# Side-chain swaps in a minibinder for CheW

The target is CheW from Oceanospirillaceae, a chemotaxis protein that couples receptors to the kinase CheA.

Target sequence: MNAQKWLTFRLDETCYCLPVRQVREVAHFQPPEPVPGAPAVVSGIINQRGDVVTVLDGRALLGQAAQEATDDSRIMTLELEHEVVGMVIDQVQEIIELNESDIEPPAQTQALILGTYQQGDELLVALNADQLGKLPEADG

The starting minibinder, 63 residues long: RRPRRIRLPNGAYFVLVHTPEGSYYVFRIAPGSDDDDPDEVIRFAEEFAEMMRRGFPDADVRV

This is the structural model for those sequences.
Amino acid sequence: MNAQKWLTFRLDETCYCLPVRQVREVAHFQPPEPVPGAPAVVSGIINQRGDVVTVLDGRALLGQAAQEATDDSRIMTLELEHEVVGMVIDQVQEIIELNESDIEPPAQTQALILGTYQQGDELLVALNADQLGKLPEADG
Amino acid sequence: RRPRRIRLPNGAYFVLVHTPEGSYYVFRIAPGSDDDDPDEVIRFAEEFAEMMRRGFPDADVRV
């Protein structure tokens, strides 16, 4: 069994997870700099050590209700294959170990969603983080 | 081993994870702005390190 380590996090009342190896930085929330004309799922940009990093609004991205940031809100920066992307999340939770073969695929294929994983009483939505760099643009 | 905090110039911290298998992870825990309470940043860095210790029980985890 070749289980991997995954980081869990929350958006609204739903828990998500992605491989911990893709996490580069976790920062306290500060509103990113707005980008005029950007899609609604783009919260803005931040300057991270000279790198311009696009920050996505995790709630908007995953269809959750809008909410103002709280003391637990974070910007989680992810190292993808060819880019670095940030995402606003409501709370970082824990590290779990799961085998990708145990993820139950969704009824309808979705590029961002690998599927679900039951951990005790929690149902986690496993994300395909590499798809964050390929999000559909909002044409208005 | 004596734990030692390394504070970065902008008030951030590294959380370092070195597993017995030889894997090495570096996570940066940062304030959102210069106005963030420095004590809250280090508190979160320590919480994140404890998450890592629970998730990597055999690893050497440092802040």

The site centers on CheW's strand from R24 to H28, with V20, R21 and V23 just before it and K5, R49, R74 and V92 through I95 nearby. The binder pairs its second strand with that strand and lays its first helix alongside.

Every structure and outcome here comes from prediction, and none has been measured. Each design is compared with the incumbent, the best so far, and swaps always refer to the binder.

## A30->V, E40->Q, F44->D and F56->W

Binder A30 makes backbone hydrogen bonds to target V26 and H28. In the helix, E40 grazes target H28 and F44 rests on target V26 and R74, while loop residue F56 meets target K5.

The combination is computed to be unfavorable and yields no reliable pose. A charge beside valine may be costly, though no swap is isolated.

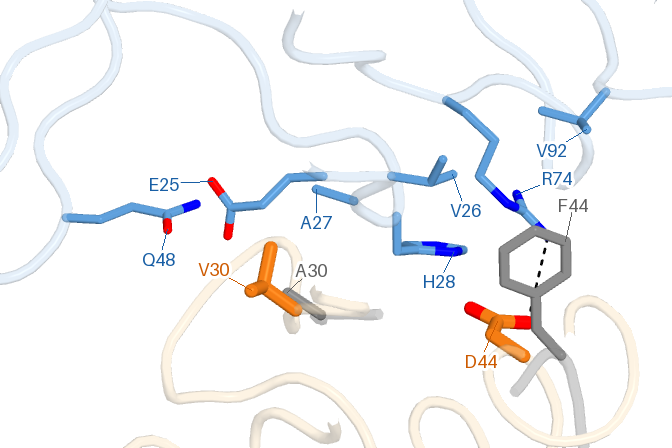
A30->V and F44->D near target V26, A27, R74 and V92, with old side chains gray, new ones orange and target residues blue. Dashes in these pictures mark polar contacts in a single prediction; only those that persist from model to model count as bonds in the text.

## F27->S and F56->Y

On the binder's strand, F27 covers target V20 and V23, while F56 lies against target K5. This design is far inferior by the score, and its placement is uncertain. Serine probably leaves the valines uncovered, but the tyrosine may also contribute.

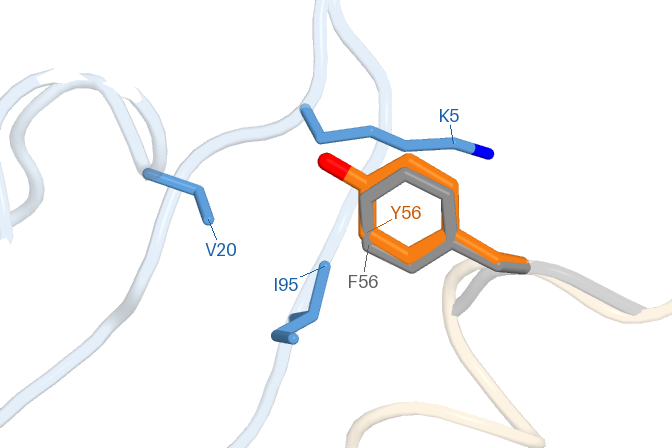
F56->Y beside target K5, V20 and I95.

## I29->F

Strand residue I29 only brushes target V26. Phenylalanine here is computed to be strongly unfavorable, with no dependable complex. So faint a contact explains little, although a ring might crowd the binder's own packing.

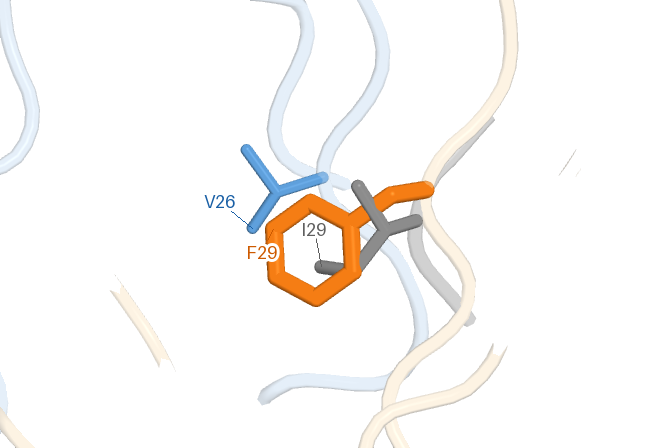
I29->F next to target V26.

## G55->D

At the helix's end, the backbone of G55 hydrogen-bonds to target K5. By the score, aspartate is far inferior, and the binder finds no clear position. This spot may need glycine's small size or unusual backbone angles.

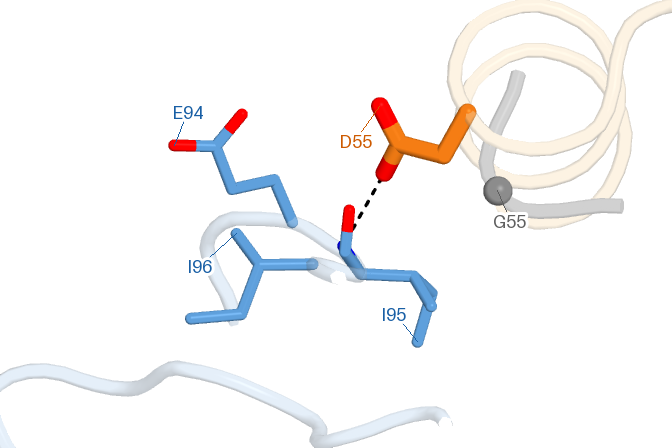
G55->D with target E94, I95 and I96.

## A30->F and M52->I

Binder A30 nestles against target E25 and A27, and helix residue M52 touches target I95. The pair is computed to be very unfavorable, leaving the pose unresolved. A ring could push the paired strands apart, though isoleucine may share the blame.

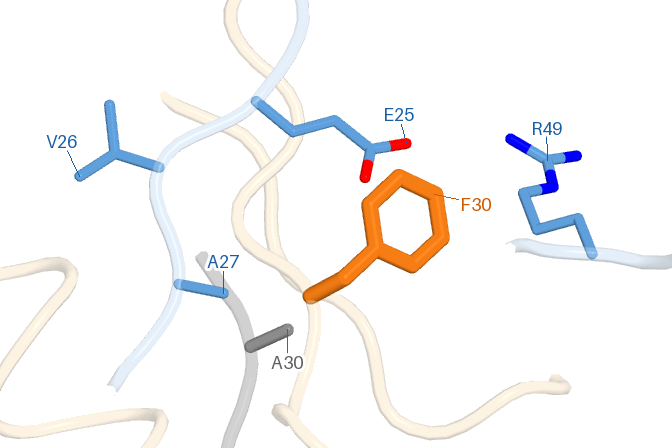
A30->F among target E25, V26, A27 and R49.

## F56->Q

Here F56, the loop ring against target K5, changes alone. The result is much inferior by the score and cannot be placed confidently. Glutamine presumably lacks the broad nonpolar face that suits lysine's hydrocarbon stem.

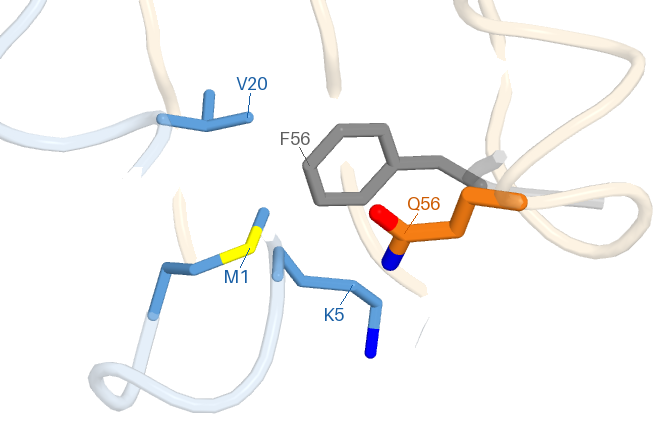
F56->Q near target M1, K5 and V20.

## F27->I and F56->R

These swaps replace the rings on target V20 and V23 and on target K5, respectively. Together they are computed to be highly unfavorable, and no trustworthy pose emerges. Arginine may repel the lysine, and isoleucine may cover the valines less fully.

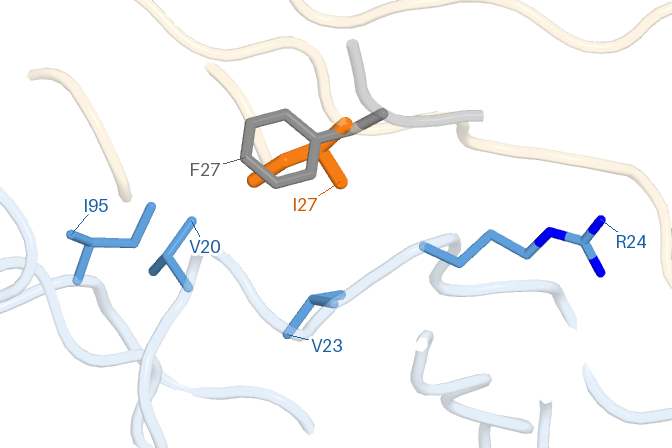
F27->I facing target V20, V23, R24 and I95.

## I29->F, A30->E, P31->G and G32->D

This stretch leads from strand into loop. A30 pairs with target V26 and H28, while its neighbors skim target V26 through Q30.

The design is far inferior by the score, with no settled interface. I29->F has already hurt alone, and glutamate near target E25 could add repulsion.

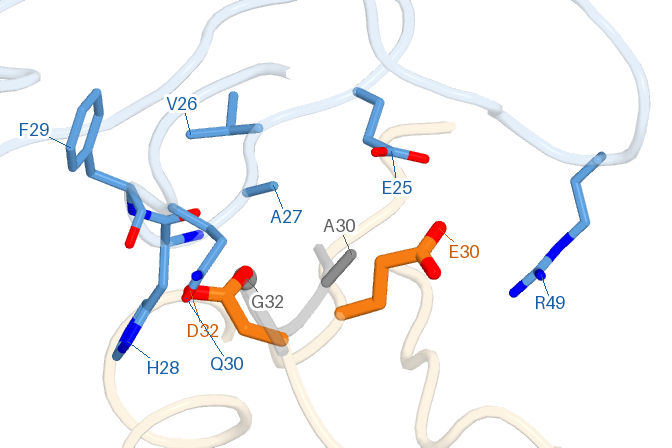
A30->E and G32->D, overlaid on the earlier pose, along target E25 through Q30.

## Y24->N

Y24 belongs to the binder's pairing strand but has no consistent contact with CheW. The swap is computed to be favorable, and this design replaces the start as the incumbent. Asparagine makes no steady contact either, so the interface does not explain the gain.

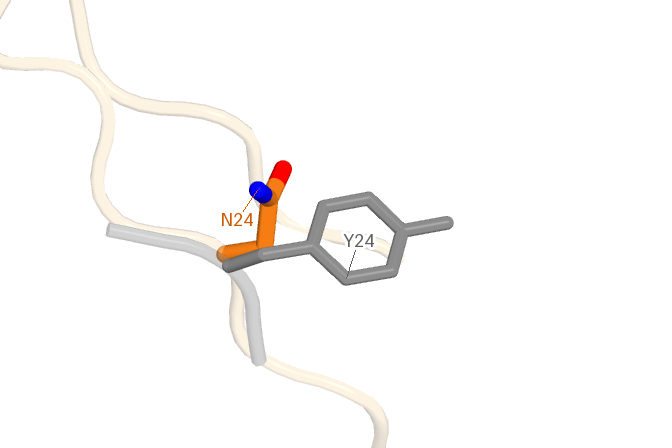
Y24->N, with no target residue close enough to draw.

## S23->E and F44->I

Strand residue S23 has no regular target partner, whereas F44 sits on target V26, R74 and V92. Superior by the score, this design becomes the incumbent.

Binder E23 forms a salt bridge with target R21, and I44 meets target H28 and R74. Binder G32 and D36 gain hydrogen bonds to target H28 and E40 leans on it, while binder S33 loses its packing against target Q30. The charge pair plausibly helps, but neither swap is tested alone.

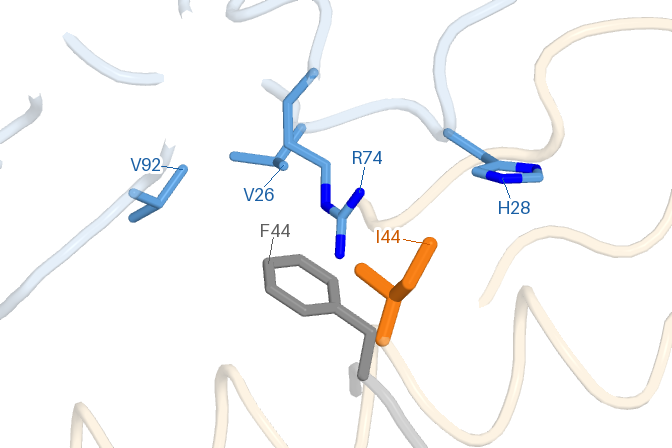
F44->I amid target V26, H28, R74 and V92.

## N10->D and I44->F

Loop residue N10 lightly touches target R49, and I44 lies against target H28 and R74. The pair is computed to be favorable, and both swaps carry forward.

The restored F44 regains target V26 and V92, while binder G32 and D36 lose their hydrogen bonds to target H28. D10 still only grazes target R49. Better coverage of the valines, attraction to the arginine, or both could be responsible.

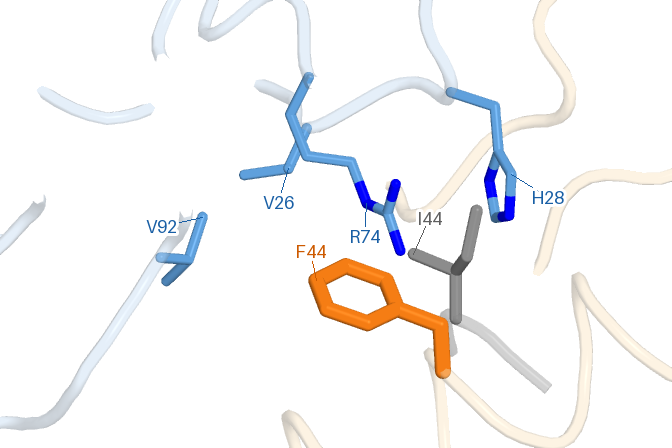
I44->F with target V26, H28, R74 and V92.

## A30->E, P31->G, S33->D and F44->Y

Binder A30 abuts target E25 and A27, P31 and S33 skim target A27, H28 and Q30, and F44 covers target V26, R74 and V92.

By the score, the design falls far below the incumbent, and its pose is uncertain. An acid beside target E25 or a hydroxyl among the valines might be poorly tolerated.

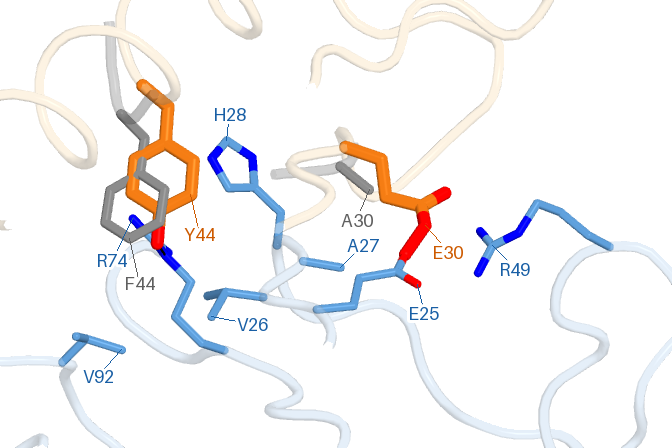
A30->E and F44->Y near target E25, V26, R74 and V92.

## F27->L, A30->S, F44->L and M51->E

From the strand, F27 meets target V20 and V23, and A30 meets target E25 and A27. From the helix, F44 and M51 share target V92, with M51 also reaching target Q93.

This set is computed to be strongly unfavorable, with no reliable docking. Shrinking two rings while adding polar groups probably erodes the nonpolar interface.

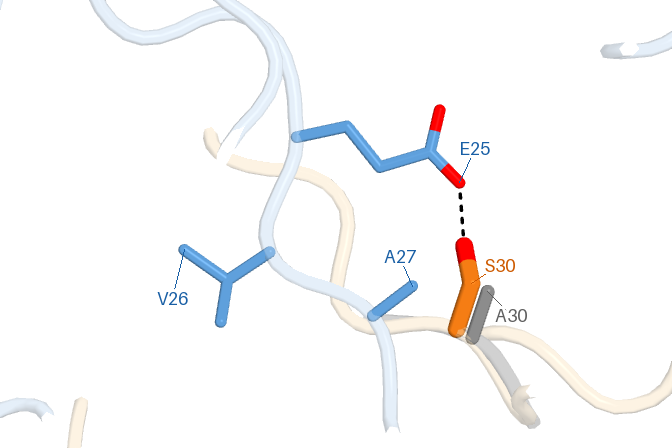
A30->S beside target E25, V26 and A27.

## D10->P, F27->Y, R28->K and F48->L

Binder R28 pairs its backbone with target R24 and V26 and forms a salt bridge with target E25. It also touches target R49, which D10 brushes. F27 rests on target V20 and V23, and helix residue F48 on target V26 and V92.

The result is much inferior by the score, and no clear binding mode appears. Altered ring packing or lysine's shorter reach could matter, as could proline's rigidity.

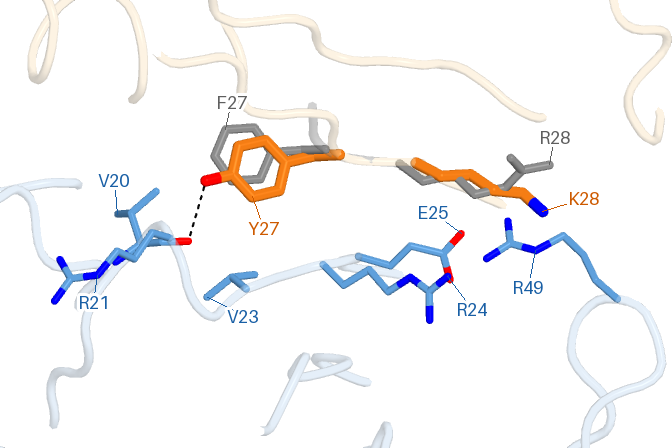
R28->K and F27->Y with target V20, V23, E25 and R49.

## A30->M, G32->S, F44->N and M51->R

Binder A30 fits against target E25 and A27, G32 grazes target H28 and Q30, and both F44 and M51 contact target V92.

These swaps are computed to be very unfavorable, leaving the complex ill defined. Crowding at binder position 30 and lost nonpolar surface at 44 are possible causes.

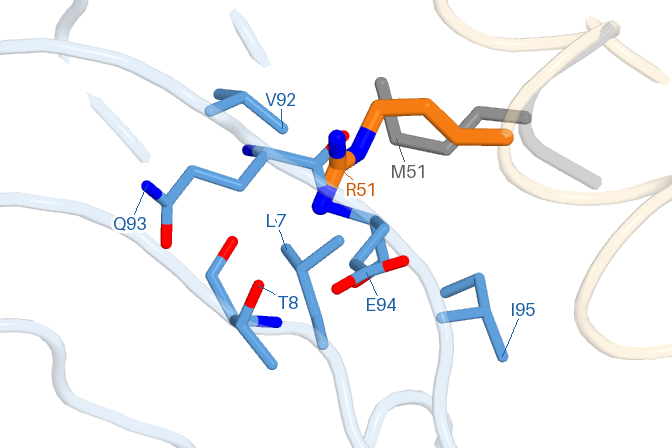
M51->R, overlaid on the earlier pose, near target V92 through I95.

## P20->A, N24->D, V26->T and D34->P

Binder loop residues P20 and D34 and strand residue N24 lack steady target contacts, and the binder's own V26 just reaches target V23 and R24. The design is superior by the score, so all four swaps stay.

T26 keeps those light contacts, D24 now brushes target R21, and A20 and P34 have no steady partners. Extra negative charge near the arginine may help, but the contacts leave the cause open.

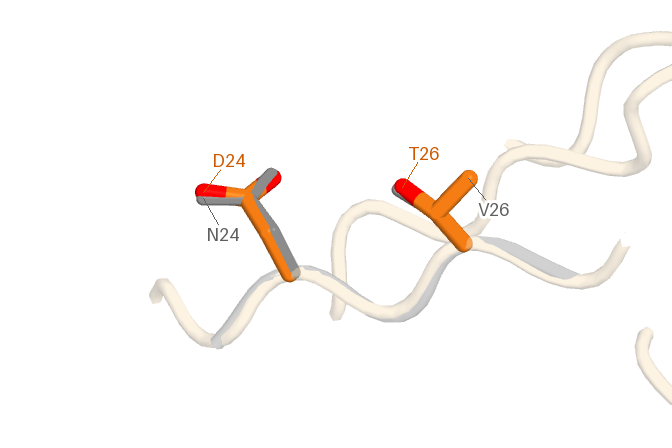
V26->T and N24->D, with no target residue near enough to be shown.

## The overall best design

This last incumbent is far superior to the start by the score. It carries N10->D, P20->A, S23->E, Y24->D, V26->T and D34->P.

Its sequence: RRPRRIRLPDGAYFVLVHTAEGEDYTFRIAPGSPDDDPDEVIRFAEEFAEMMRRGFPDADVRV

In its confidently predicted interface, binder D10 and E23 form salt bridges with target R49 and R21, respectively, and binder Y25 hydrogen-bonds to target R21. Binder R28 still touches target E25, though without the salt bridge.

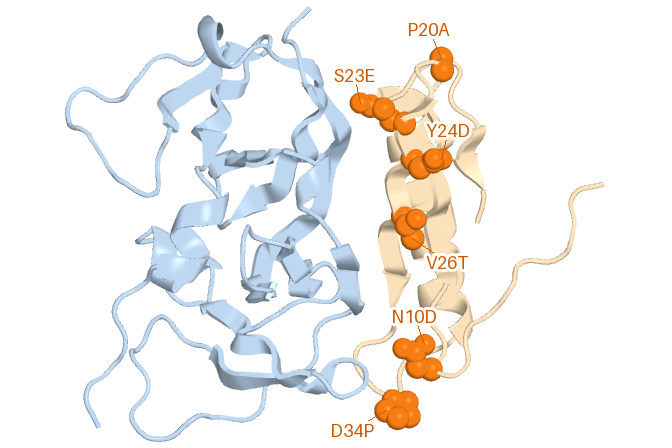
The final complex, with CheW pale blue, the binder pale orange and side chains that differ from the start as orange spheres.

## What CheW wants from a binder

The predictions favor a strand that pairs with target R24, V26 and H28 through binder R28 and a small A30, with F27 covering target V20 and V23. They favor a nonpolar helix face too: F44 and F48 over target V26 and V92, and M51 and M52 along target V92 through I95. Isoleucine at 44 appears workable, at least alongside S23->E. Binder G55 and F56 hold target K5, and acids near target R21 and R49 feature in the favored designs, although they always arrive with other swaps.

The clearest things to avoid, each tested alone, are phenylalanine at binder position 29, aspartate at 55 and glutamine at 56. Combined swaps argue more tentatively against bulk or charge at 30, polar groups at 44, charge at 51 and replacing F27.